# Changing an antibody Fv against Stage V sporulation protein S

The starting design was an antibody Fv of 222 residues, set against a largely helical, lysine-rich face of Stage V sporulation protein S.

Target sequence: MEAINGDKQVLRCKSSTDANKLAGSIHSTYQSNPTKDLFLRVIGAGALNQATKAVIISNKFFAKKGIVLAMQPSFQDTEDKTTVIELKVLFIRN

Starting design: VH: QVQLQQSGPGLVKPSGTLSLTCAVSGASITSGAWWSWVRQSPGRGLEWIGGIYEDGYTLYSPSLKSRVTMSVDQPKNQFSLHLTSVTAADTAVYYCARDYRGFDYWGQGTLVTVSS VL: DIQLTQSPSSLSVSVGDRVTITCRASQAIYYYLAWYQQKPGKAPKLLLYADNTLQSGVPSRFSGSGSGTDFTLTISSLQPEDFATYYCQHDDFKSFFGGGTKVEIK

Backbone model:
Amino acid sequence: MEAINGDKQVLRCKSSTDANKLAGSIHSTYQSNPTKDLFLRVIGAGALNQATKAVIISNKFFAKKGIVLAMQPSFQDTEDKTTVIELKVLFIRN
Amino acid sequence: QVQLQQSGPGLVKPSGTLSLTCAVSGASITSGAWWSWVRQSPGRGLEWIGGIYEDGYTLYSPSLKSRVTMSVDQPKNQFSLHLTSVTAADTAVYYCARDYRGFDYWGQGTLVTVSS
Amino acid sequence: DIQLTQSPSSLSVSVGDRVTITCRASQAIYYYLAWYQQKPGKAPKLLLYADNTLQSGVPSRFSGSGSGTDFTLTISSLQPEDFATYYCQHDDFKSFFGGGTKVEIK
């Protein structure tokens, strides 16, 4: 779901997600919409691991631009009452 | 003052391996930058070969990917280029460079000639 | 992959002239364009990065403009030390250089 005010983007992550491809998606999403908030949505430990790896890989690409990536986790409830973790990706300029 | 000092042979036989090393002083190789190699020839201009991050993660030019490897030696504060199966088309001046908000520091350049 | 087309390939100019060099990208790029100066026998020297940010120690007569696909390097009043070849670069995951623009004495 897009945010009501249009400032939120969500990428879904599964335990089978290729961390390199997700890192590429993080980069392309930032490139297209650098002012919108970006969230990685995960269910379960395997998905969390892949999302974390994707942020580690992305951080390497952003390092040469003077940008450090961090994650801010939160619980969110879906429409079908499933609790998920969302990782807000923070793009911190040095 | 950041300095990049290149070393390695300037003459390589056809089908051999081109090997160059770039020693970094005045900054740590583990500083969050990428470390790149670029070559330049009269007919091809400047051509990016690839880059390596401090942990060994590499990105290579698609046209050279099958023949290129790079490595980082963190204790020696150095990074290296290996290009296999060279031909006359690989004759060029090779540069190492630090990639942090552009290629802000460059090595002195090494002319590598591929000749028998 | 991004292709960069520089124009002109060369130009003849006099000291004091305003010089404009263009770089056109094959698709839109943001924040990842850099400009370099190279003199014979020397490594390239970074002039600008992130489209129009001036590198430390580079004279203010150098400036960058443009966005998307069309970018310009301007030298407001050419000095004798500015005769050189100038390159644009897209530096993202992969890196691509333009073909260069040679600035020489008229």

Numbering runs sequentially along each chain rather than by an antibody scheme. All structures and outcomes were computed, and none was measured experimentally.

Three target lysines organized the interface. Target Lys60 lay against heavy Trp34, Tyr53 and Tyr57 and formed a salt bridge with heavy Asp55. Target Lys64 paired with heavy Asp99 and light Asp91, while target Lys65 touched heavy Arg101 and light Tyr32. Nearby, the light chain covered target His27 and Gln31, and both chains packed against target Phe61.

## Heavy Y57N

Heavy Y57N, in CDR-H2, was predicted to diminish binding sharply. The tyrosine had hydrogen-bonded to target Asn20 and rested against Ile57, Lys60 and Phe61. Asparagine probably covered too little of this surface, although the design could not be placed reliably enough to tell.

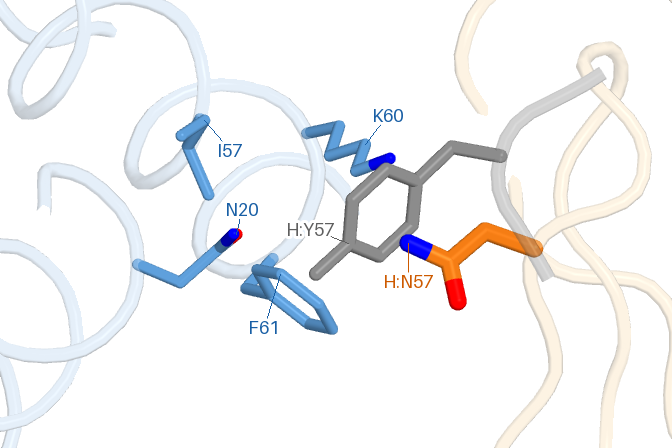
Heavy Y57N is shown with the old side chain in gray, the new one in orange, and target Asn20, Ile57, Lys60 and Phe61 in blue. The close-ups each come from a single predicted structure, whose polar contacts are dashed; the description keeps to bonds found in a majority of the models.

## Heavy D55F/light F93D

With heavy D55F/light F93D, the modelled interface deteriorated. One change removed the charge paired with target Lys60, and the other put a carboxylate where a CDR-L3 ring had met target His27 and Phe61. Either could have been costly, and the new contacts were uncertain.

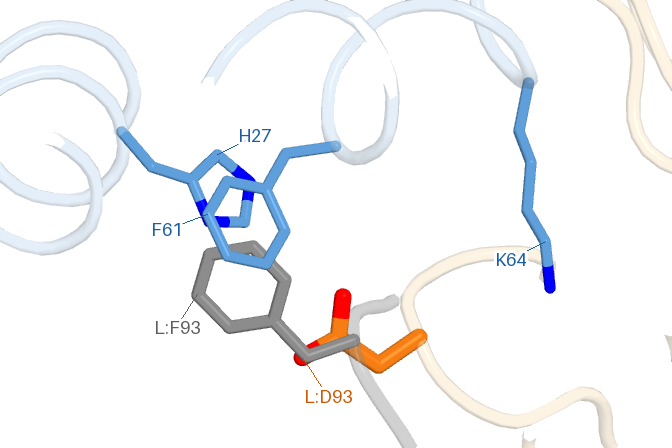
Light F93D is shown with target His27, Phe61 and Lys64.

## Heavy Y53E/light F93Y

Predicted binding diminished greatly with heavy Y53E/light F93Y. Glutamate replaced a ring that had lain against target Lys60 and Ala63, while tyrosine added a hydroxyl to the ring beside target His27 and Phe61. No dependable pose emerged, and the two effects could not be separated.

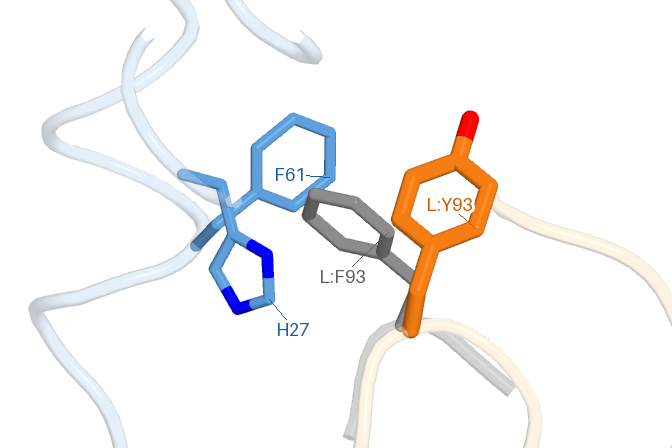
Light F93Y is laid onto the earlier design's pose beside target His27 and Phe61.

## Heavy Y53V

Heavy Y53V alone made the modelled interface deteriorate severely. Valine is hydrophobic but short, so it probably could not reach target Lys60 and Ala63 as the ring had. Its actual placement was unresolved.

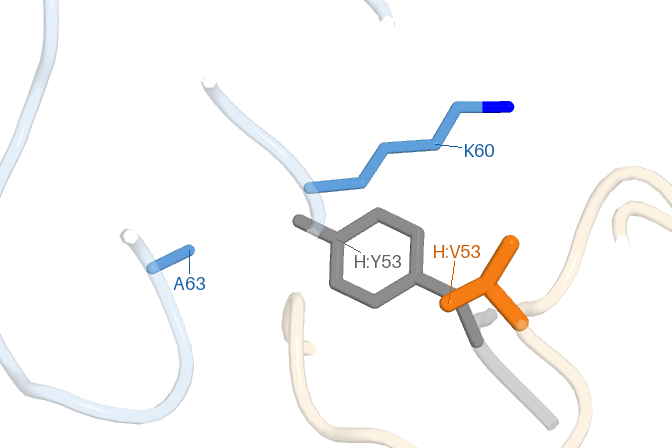
Heavy Y53V appears with target Lys60 and Ala63.

## Heavy D55G

Heavy D55G was also predicted to diminish binding greatly. Glycine cannot form the salt bridge to target Lys60, and its flexibility may have loosened CDR-H2. There was no trustworthy pose to check either idea against.

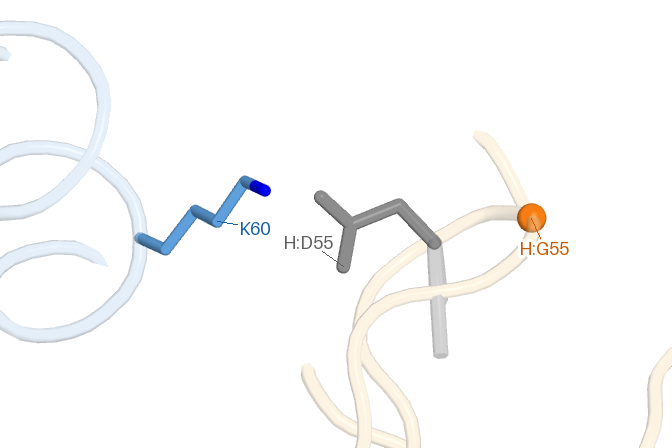
Heavy D55G is shown beside target Lys60.

## Light D92N/F93L

Light D92N/F93L left predicted binding about level. Asparagine kept the backbone hydrogen bond to target Lys64 but lost the bond to His27. Leucine preserved the packing against target His27 and Phe61 and added a backbone bond to Lys64. Elsewhere, heavy Arg101 gained contact with target Gly66, while heavy Trp34 and Tyr57 lost some of their contacts. The starting design remained the best design so far.

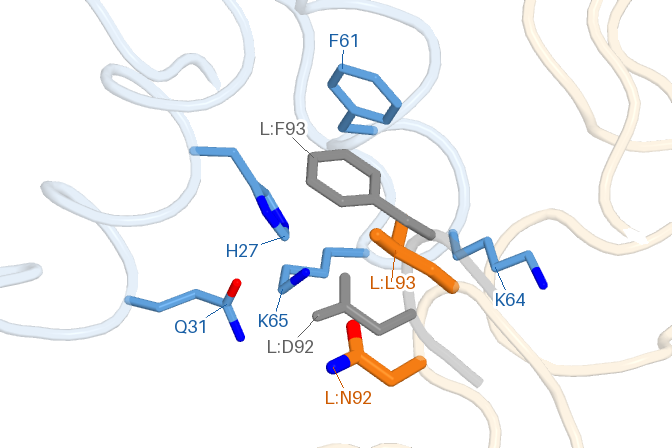
Light D92N/F93L is shown with target His27, Gln31, Phe61, Lys64 and Lys65.

## Light Y32R

The modelled interface deteriorated badly after light Y32R, in CDR-L1. The tyrosine had hydrogen-bonded to target His27 and leaned on Gln31 and Lys65. The new arrangement was unclear, but repulsion between arginine and target Lys65 was a plausible cause.

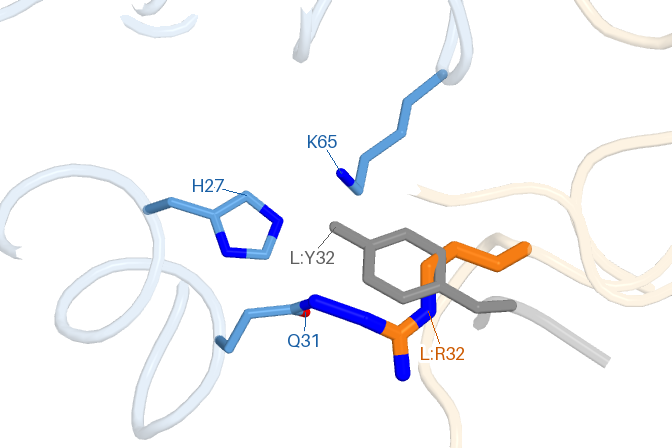
Light Y32R appears with target His27, Gln31 and Lys65.

## Heavy D55N/light D92N

Heavy D55N/light D92N diminished predicted binding by a wide margin. Both changes kept side-chain size while removing negative charge, one beside target Lys60 and the other near target His27 and Lys64. This suggested that charge mattered, though the design had no reliable pose and neither change was tested alone.

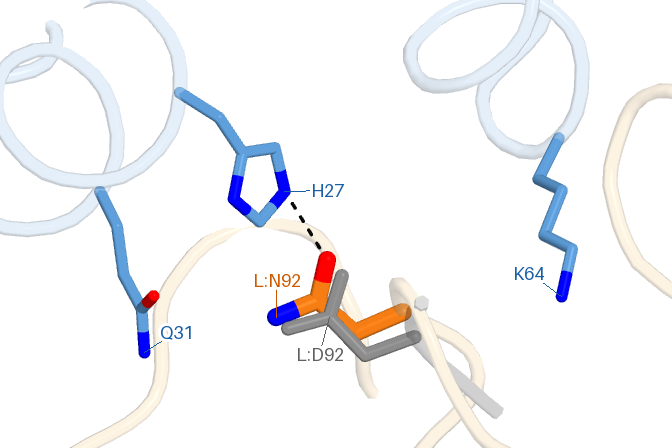
Light D92N is shown with target His27, Gln31 and Lys64.

## Heavy R101G

Heavy R101G, in CDR-H3, made little difference to predicted binding. Glycine gave up the packing against target Lys65, but kept the main-chain hydrogen bond to Lys64 and added one to Ala63. Heavy Tyr100 and light Tyr32 gained contacts as heavy Tyr57 and Leu59 lost some. These shifts apparently balanced, and the change was not kept.

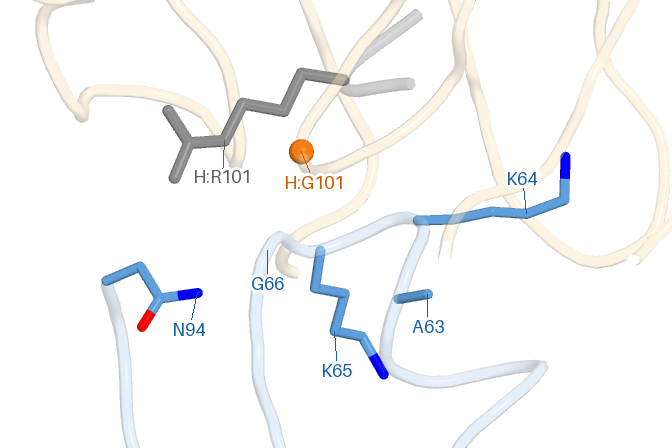
Heavy R101G is shown with target Ala63, Lys64, Lys65, Gly66 and Asn94.

## Heavy R101K

The modelled interface held steady with heavy R101K. Lysine reproduced both the main-chain bond to target Lys64 and the packing against Lys65, so the guanidinium group seemed dispensable. With nothing gained, arginine stayed.

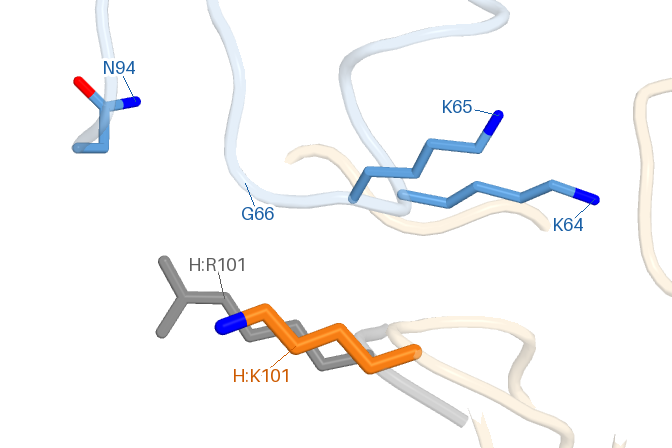
Heavy R101K appears with target Lys64, Lys65, Gly66 and Asn94.

## Heavy Y53R/Y57L

Heavy Y53R/Y57L caused a large deterioration of the modelled interface. It removed both CDR-H2 rings that had touched target Lys60 and introduced a positive charge there. Lost packing and repulsion were both possible causes, but the complex was too uncertain to distinguish them.

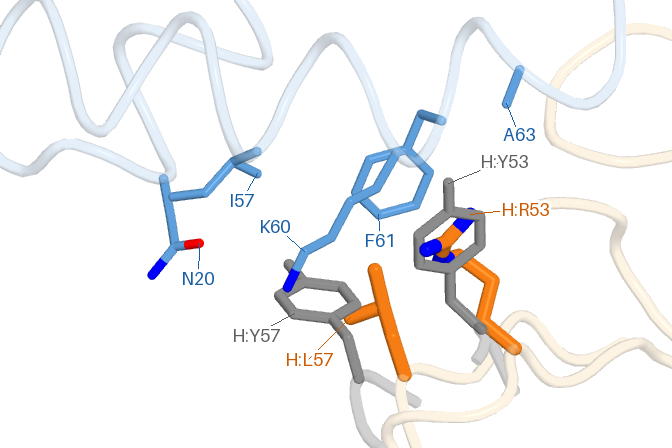
Heavy Y53R/Y57L is shown with target Asn20, Ile57, Lys60, Phe61 and Ala63.

## Light F93L

Light F93L on its own was predicted to boost binding, and this became the best design so far. Leucine still lay against target His27 and Phe61. Neighboring light Asp92 gained a salt bridge to target Lys65, and heavy Tyr100 reached target Ala63. In exchange, heavy Trp34 lost contact with target Phe61, and heavy Tyr57 with target Asn20 and Ile57.

The smaller side chain may have let the Fv settle differently. Light D92N/F93L had brought no gain, perhaps because asparagine could not make the new salt bridge.

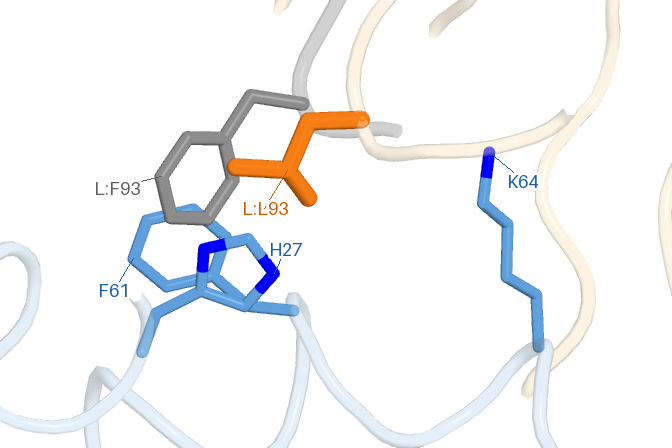
Light F93L is shown with target His27, Phe61 and Lys64.

## Heavy R101D/light Y31F

When heavy R101D/light Y31F was added to the design carrying light Leu93, the modelled interface deteriorated sharply. Aspartate kept the contacts with target Lys64 and Lys65, and traded a hydrogen bond to the backbone of target Asn94 for a salt bridge with Arg93. Light position 31 had no consistent target contact before or after. These contacts did not explain the loss.

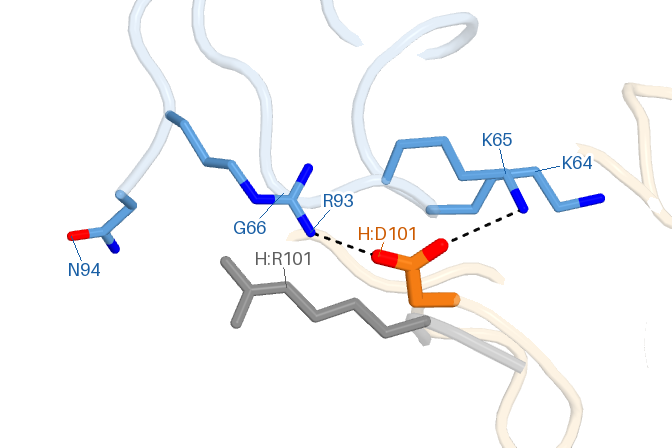
Heavy R101D appears with target Lys64, Lys65, Gly66, Arg93 and Asn94.

## Heavy W34E

Heavy W34E, in CDR-H1, greatly diminished predicted binding. Tryptophan had hydrogen-bonded to the backbone of target Lys60 and packed against both that lysine and Lys64. No convincing pose was found, but glutamate presumably could replace neither the broad ring nor its hydrogen-bond donor, despite its complementary charge.

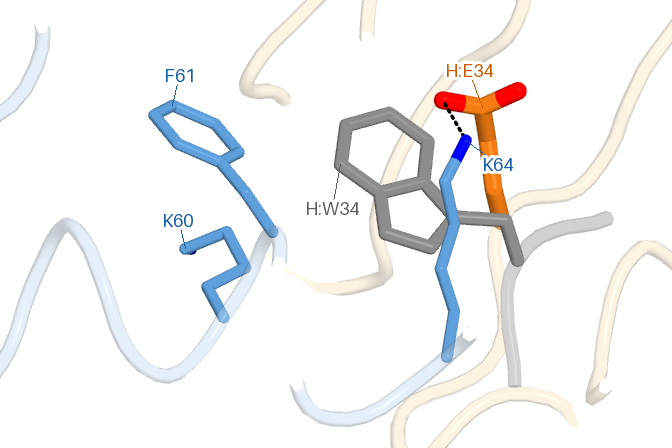
Heavy W34E is shown with target Lys60, Phe61 and Lys64.

## Light Y32D/K94P

With light Y32D/K94P the modelled interface improved, and both changes were carried forward alongside light F93L. Light Tyr32 had by then only rested against target Lys65, whereas aspartate formed a salt bridge with it. Heavy Trp34 regained target Phe61, and light Asp91 and Asp92 added contacts, while heavy Tyr53 and Tyr100 lost some.

Charge pairing would fit both this result and that of light Y32R. However, although light position 94 made no stable target contact, proline there removed a positive charge and may have stiffened CDR-L3, so neither change could take sole credit.

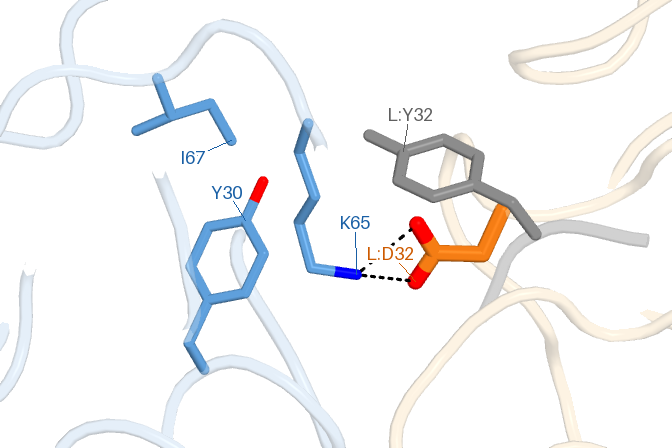
Light Y32D is shown with target Tyr30, Lys65 and Ile67.

## Heavy Y57N with light Y32D/F93L/K94P in place

Repeated on the best design so far, heavy Y57N left predicted binding essentially unchanged and was not kept. Asparagine lost the packing against target Phe61, but still touched Lys60 and hydrogen-bonded to it. Heavy Trp34 also lost target Phe61, and heavy Asp55 lost its salt bridge. The same change had been very costly in the starting design, so the altered light chain may have reduced the reliance on CDR-H2.

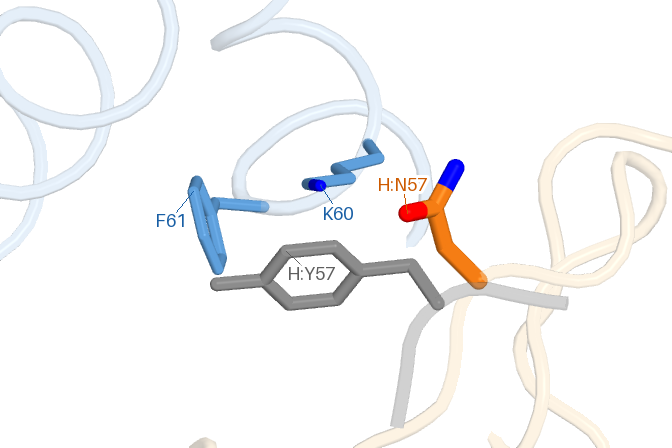
Heavy Y57N appears with target Lys60 and Phe61.

## The final design and what the target favors

The best design overall carried light Y32D/F93L/K94P. Its modelled interface was greatly improved over the start, though predicted with only moderate confidence.

Final design: VH: QVQLQQSGPGLVKPSGTLSLTCAVSGASITSGAWWSWVRQSPGRGLEWIGGIYEDGYTLYSPSLKSRVTMSVDQPKNQFSLHLTSVTAADTAVYYCARDYRGFDYWGQGTLVTVSS VL: DIQLTQSPSSLSVSVGDRVTITCRASQAIYYDLAWYQQKPGKAPKLLLYADNTLQSGVPSRFSGSGSGTDFTLTISSLQPEDFATYYCQHDDLPSFFGGGTKVEIK

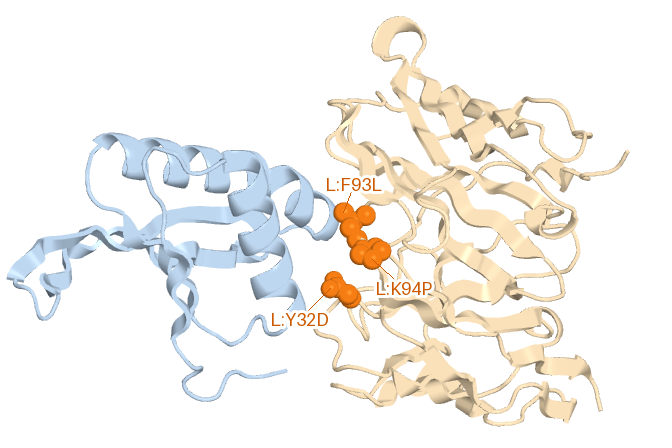
The whole final complex is shown with the target in pale blue, the binder in pale orange, and the side chains that differ from the start as orange spheres.

The predictions favored a binder that met the target's lysines with both acids and rings. In the final design, heavy Asp55 paired with target Lys60, heavy Asp99 and light Asp91 with target Lys64, and light Asp32 and Asp92 with target Lys65. Heavy Trp34, Tyr53, Tyr57 and Tyr100 supplied aromatic surfaces, which suit the long hydrocarbon stem of lysine. Of these positions, heavy 99, heavy 100 and light 91 were never varied, so the case for them rested on contacts alone.

Leucine was favored over phenylalanine at light 93, provided light Asp92 remained. Heavy 101 bonded through its backbone and tolerated glycine or lysine, while heavy 57 tolerated asparagine only after the light chain had changed.

The predictions argued against arginine at light 32, against removing the acid at heavy 55, and against giving up the rings at heavy 34 and 53. Extra negative charge was no general remedy, since the designs with a new acid at heavy 34, heavy 53, heavy 101 or light 93 all deteriorated, although only the first of those changes was tested alone.